# Fitting a nanobody to a viral junction-resolving enzyme

A tyrosine sits among hydrophobic strand residues on the crossover junction endodeoxyribonuclease of Sulfolobus islandicus rod-shaped virus 1, marking the site this nanobody addresses. All structures and binding outcomes here are computed predictions, not measurements.

Target sequence: MNIRQSGKYYEYKTLEILEKNGFKALRIPVSGTGKQALPDLIATKNNTIYPIEVKSTSKDVVTVRNFQIEKLFKFCEIFNFCECHPLVTVYYKKYKIVIVYELSQDVRTKEKIKFKYGINS

Starting nanobody: QVQLVETGGGLVQPGGSLRLSCAASGFTVSNYTMGWARQVPGKGLEWVSRIDLVGTTQYQDSVKGRFTISRDNAKSTVYLQMNSLKPEDTAVYYCAKIYLGDSPENGLWGQGTQVTVSS

Numbering is sequential along each chain, not an antibody scheme, and residues belong to the binder unless labelled as the target's. Initially, the first binding loop, CDR1, hydrogen-bonds to target Asn46. CDR2 covers hydrophobic residues around target Val100, and CDR3 rests Leu100 against the tyrosine, target Tyr101. Each variant is built from and compared with the reference, the best design so far.

## p.Pro104Leu

Incorporating p.Pro104Leu is predicted to leave affinity about the same. Neither proline nor leucine at this CDR3 position holds a contact with the target, and the starting design remains the reference.

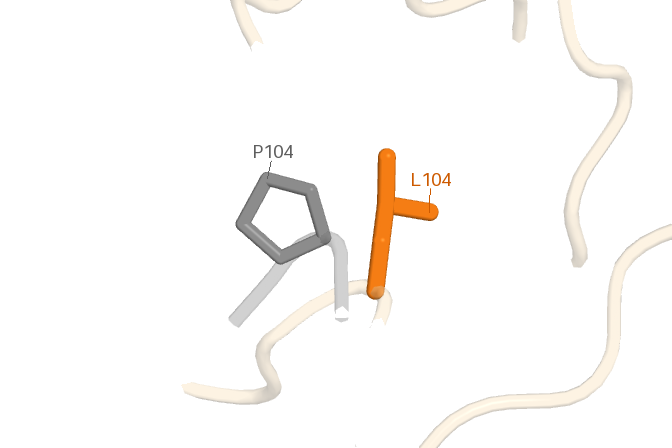
The p.Pro104Leu site, with the old side chain gray and the new orange; target residues, blue in other close-ups, are too distant to appear. Dashes in these pictures mark polar contacts in a single prediction; some don't hold up in repeat predictions, and the text doesn't count them.

## p.Ser30Tyr/p.Asn31Leu/p.Arg50Val/p.Leu100Asn

For these four mutations, predicted binding is lower. Leu31 cannot make asparagine's side-chain hydrogen bonds, and Val50 loses the bond to the backbone of target Val100. Polar Asn100 gives up packing against target Leu103 and Phe115. Any of these losses may contribute.

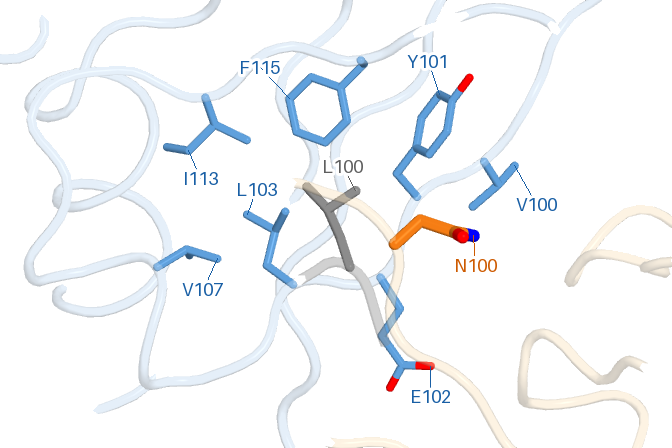
The p.Leu100Asn site with target Tyr101, Leu103 and Phe115.

## p.Asp52Asn/p.Ile98Val/p.Leu100Phe/p.Asp102Thr

This mutant should bind much as the reference does. Phe100 reaches target Ile113 and Ser121, while Thr102 removes a negative charge near target Asp106. However, Asn52 loses the hydrogen bond to the backbone of target Val100, and Val98 makes no lasting contact. Gains and losses may cancel, and nothing is kept.

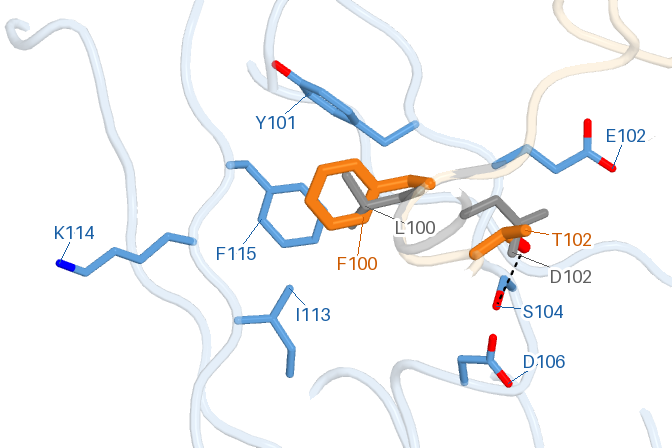
The p.Leu100Phe/p.Asp102Thr sites with target Tyr101, Ser104 and Asp106.

## p.Asp52Asn/p.Leu100Phe

On the predicted evidence, this pair is a slight loss for binding. Phenylalanine again reaches target Ile113, but Asn52 only grazes the target strand, and neighbouring Leu53 and Val54 each lose some packing. A loosened CDR2 plausibly outweighs whatever the ring adds.

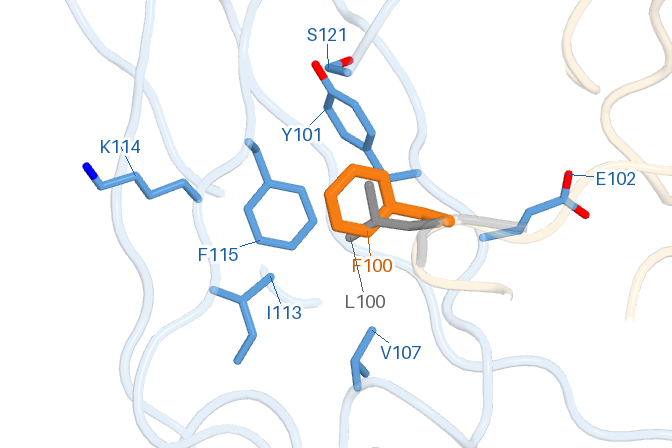
The p.Leu100Phe site with target Tyr101, Ile113 and Phe115.

## p.Leu100Phe/p.Gly101Tyr

This change is expected to help binding slightly. Phe100 keeps leucine's contacts and adds target Ile113, while Tyr101 lies against target Val107 and Ile113, where glycine offered no side chain. Fuller coverage of hydrophobic surface probably explains the gain. Both mutations enter the reference.

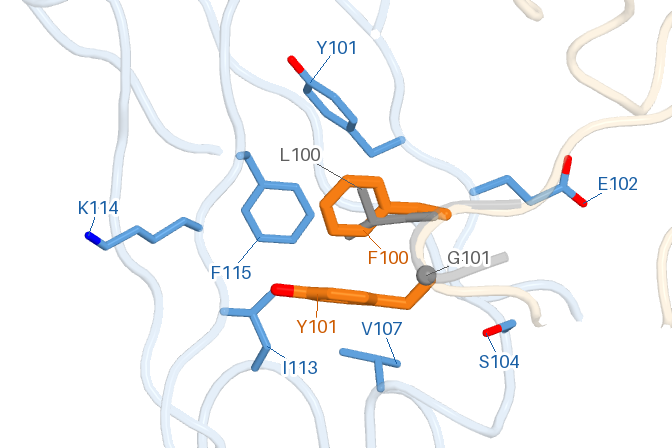
The p.Leu100Phe/p.Gly101Tyr sites with target Val107, Ile113 and Phe115.

## p.Tyr32His/p.Ser103Tyr/p.Pro104Leu/p.Glu105Gly

Incorporating these mutations is predicted to boost affinity. In CDR1, His32 retains tyrosine's packing and adds a hydrogen bond to target Glu102. Tyr103 and Leu104 both meet target Asp106 through packing and backbone hydrogen bonds, whereas Gly105 has no stable contact. Leu104 made little difference alone in the starting design, but individual contributions here cannot be separated. All four are carried forward.

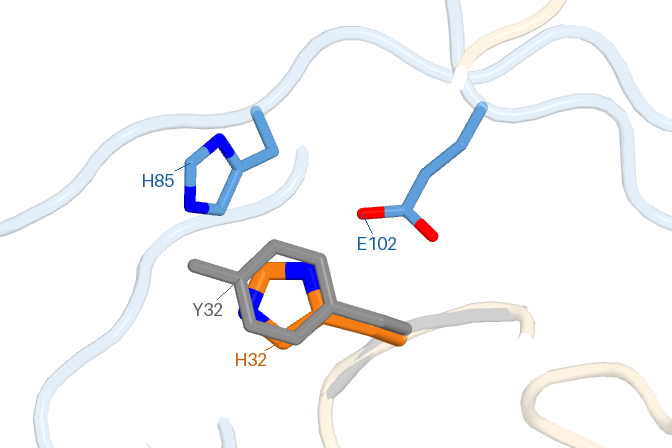
The p.Tyr32His site with target His85 and Glu102.

## p.Gln58Leu

For p.Gln58Leu, predicted binding is steady. This CDR2 leucine extends its packing beyond target Ile119 to target Ile99, Tyr117 and Gly118, but Arg50 and Asn106 each lose a hydrogen bond. The exchange appears even, so glutamine stays.

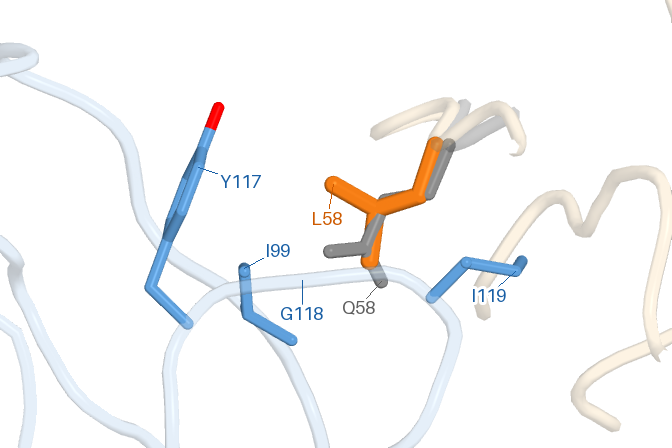
The p.Gln58Leu site with target Ile99, Tyr117, Gly118 and Ile119.

## p.Phe100Asp/p.Tyr103Gly

This mutant should bind less avidly than the reference. Asp100 loses all the ring's packing, and Gly103 lets go of target Asp106. A carboxylate probably suits the hydrophobic patch poorly, although the two effects are confounded.

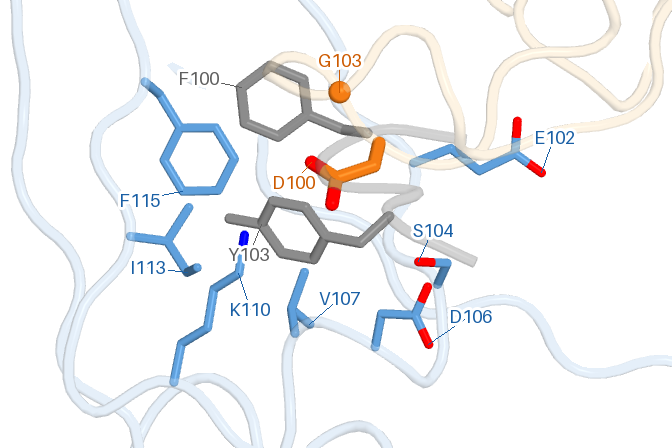
The p.Phe100Asp/p.Tyr103Gly sites with target Asp106, Ile113 and Phe115.

## p.Phe100Gly

As modelled, p.Phe100Gly is a loss for binding. Glycine keeps the backbone pairing with target Glu102, but loses that with target Ser104 and all packing against target Tyr101, Ile113, Phe115 and Ser121. This single mutation isolates the value of phenylalanine, which probably both fills the patch and steadies the loop.

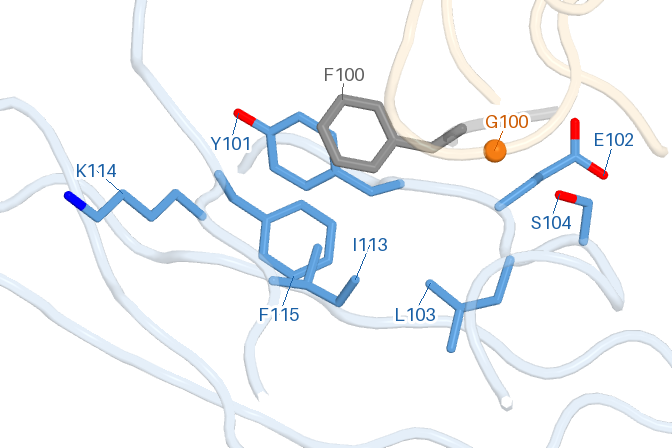
The p.Phe100Gly site with target Tyr101, Ile113 and Phe115.

## p.Thr28Ser

The p.Thr28Ser change is predicted to help binding. Threonine merely rests against target Asn46, whereas serine hydrogen-bonds to it. Nearby, Asn31 trades a bond to target Thr48 for one to the backbone of target Lys45. Removing the methyl group may let the hydroxyl orient more favorably. Ser28 joins the reference.

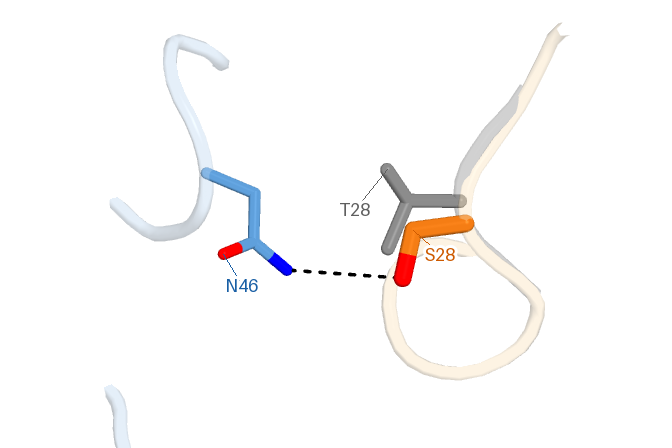
The p.Thr28Ser site with target Asn46.

## p.His32Tyr/p.Phe100Leu

Incorporating these two reversions is expected to reduce affinity greatly. Tyr32 bonds to target Glu83 instead of target Glu102, and Leu100 retains only its contact with target Tyr101. Leucine did more in the starting design, suggesting that its fit depends on the surrounding loop, though either reversion may contribute to the drop.

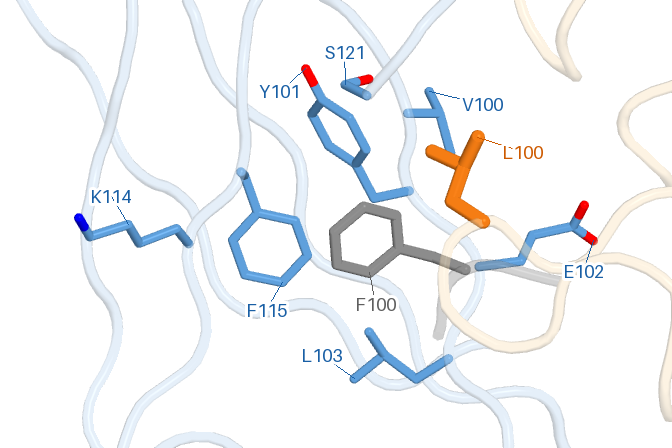
The p.Phe100Leu site with target Tyr101, Leu103 and Phe115.

## p.Gln58Val/p.Phe100Trp/p.Tyr101Arg/p.Tyr103Phe

For this combination, computed binding is lower. Trp100 still packs broadly but loses the backbone pairing with target Ser104. Arg101 brings a positive charge beside target Lys110, a likely repulsion. Val58 forfeits a hydrogen bond to target Gly118, and Phe103 disengages, so tryptophan cannot be judged on its own.

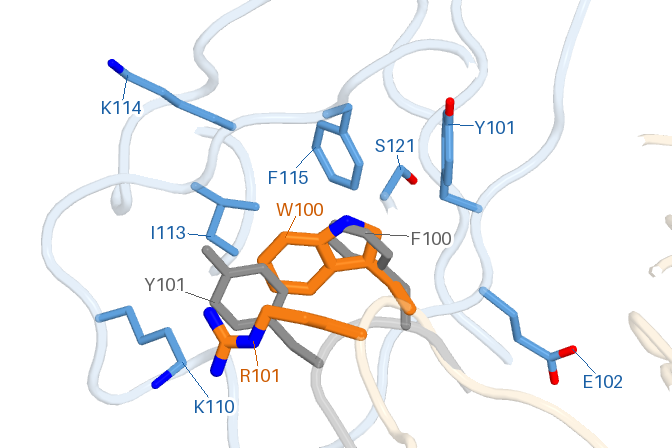
The p.Phe100Trp/p.Tyr101Arg sites with target Lys110, Ile113 and Phe115.

## p.Ser30Asp/p.His32Ser/p.Thr56Met/p.Phe100Val

This mutant is expected to bind less avidly than the reference. Asp30 gains a salt bridge to target Lys45, but Ser32 scarcely reaches target Glu102, Met56 loses threonine's bond to the backbone of target Val98, and Val100 covers less surface. The new charge pair apparently cannot repay these losses.

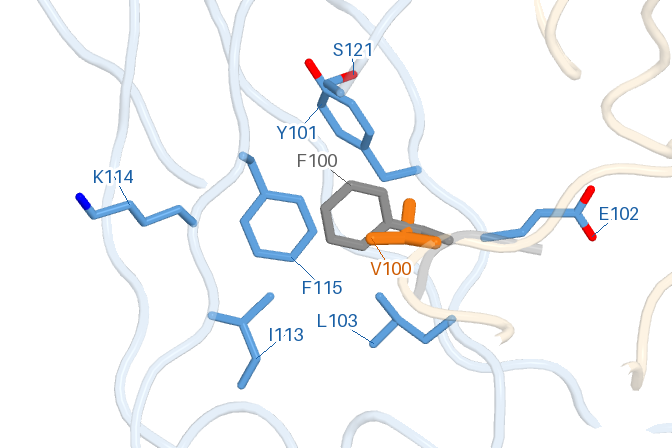
The p.Phe100Val site with target Tyr101, Ile113 and Phe115.

## p.Asp102Thr/p.Tyr103Asp

Judging by the prediction, this pair is a slight loss for binding. Thr102 removes a negative charge near target Asp106, but Asp103 introduces another and abandons tyrosine's contacts with that residue. The cost at position 103 may exceed any relief at 102.

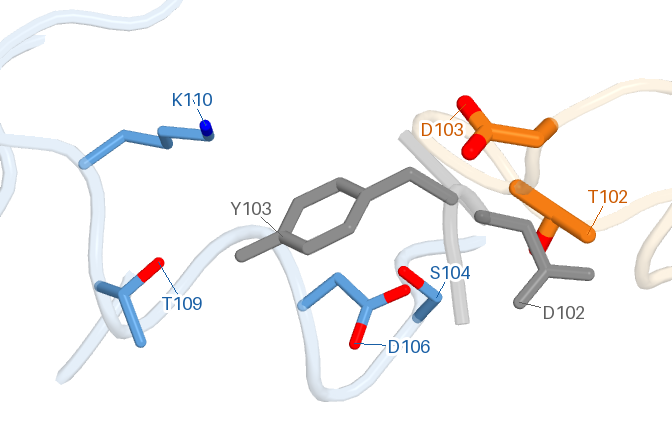
The p.Asp102Thr/p.Tyr103Asp sites with target Ser104, Asp106 and Lys110.

## p.Tyr103Ser

The p.Tyr103Ser change is predicted to be neutral for binding. Serine preserves the backbone hydrogen bond to target Asp106 and replaces ring packing with a side-chain hydrogen bond. Engaging that aspartate thus seems more important than having a ring. The reference keeps tyrosine.

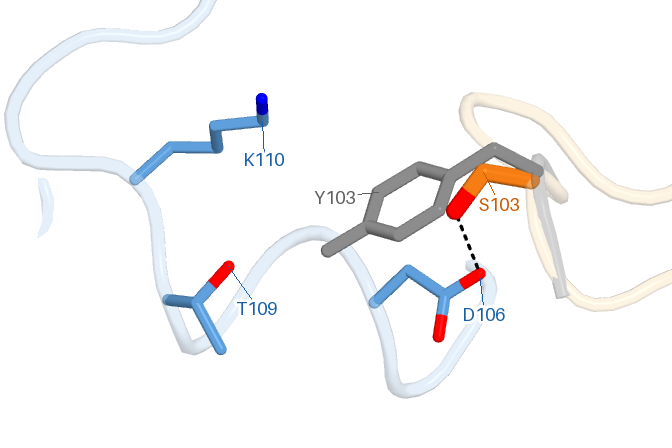
The p.Tyr103Ser site with target Asp106, Thr109 and Lys110.

## p.Asp52Trp

Incorporating p.Asp52Trp is predicted to reduce affinity sharply. Tryptophan presses against target Ile99, Val100 and Tyr101 but sacrifices aspartate's hydrogen bond to the target backbone. Gln58 also loses its hold on target Gly118 and Ile119, suggesting that the bulky ring displaces CDR2. Broader contact at one position need not mean a better fit.

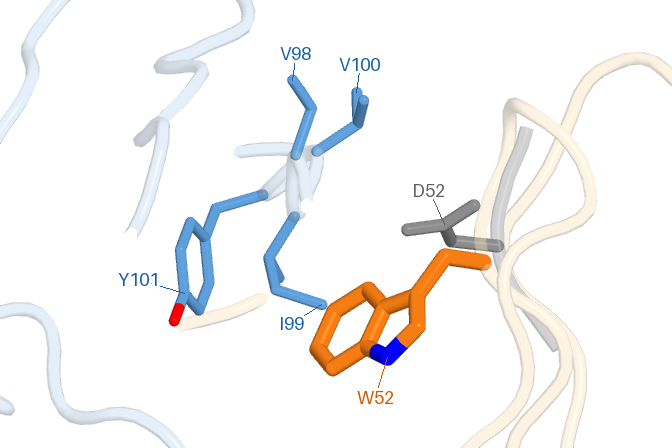
The p.Asp52Trp site with target Val98, Ile99, Val100 and Tyr101.

## The resulting design

The best design carries p.Thr28Ser/p.Tyr32His/p.Leu100Phe/p.Gly101Tyr/p.Ser103Tyr/p.Pro104Leu/p.Glu105Gly. It is predicted to bind far better than the starting nanobody, and its interface is modelled with confidence.

Final sequence: QVQLVETGGGLVQPGGSLRLSCAASGFSVSNHTMGWARQVPGKGLEWVSRIDLVGTTQYQDSVKGRFTISRDNAKSTVYLQMNSLKPEDTAVYYCAKIYFYDYLGNGLWGQGTQVTVSS

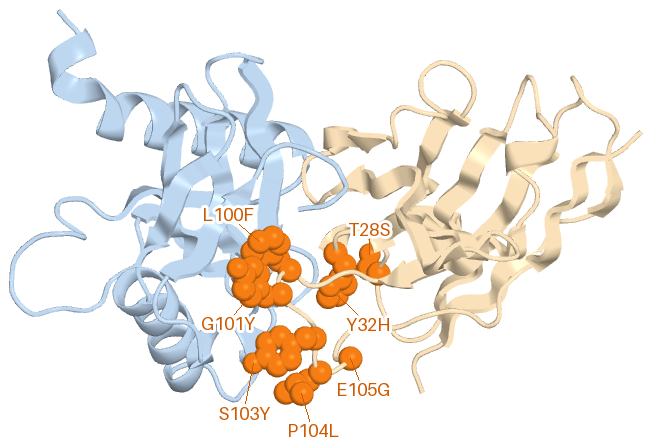
The whole final complex, with the target pale blue, the binder pale orange and the mutated side chains as orange spheres.

## What this target wants

The predictions favor phenylalanine at binder position 100, covering target Tyr101, Ile113 and Phe115 while its backbone pairs with target Glu102 and Ser104. Binder Tyr101 extends that cover, and positions 103 and 104 hold target Asp106, with either tyrosine or serine serving at 103.

In CDR1, they favor compact hydrogen-bonding residues: Ser28, Ser30 and Asn31 around target Asn46, and His32 at target Glu102. In CDR2, Asp52 and Thr56 bond to the target backbone, while Leu53 and Val54, never varied, supply hydrophobic packing.

The clearest things to avoid are tryptophan's bulk at 52 and removal of the side chain at 100. Evidence from combined mutations also argues, less directly, against smaller or polar residues at 100, a positive charge at 101 and a negative charge at 103.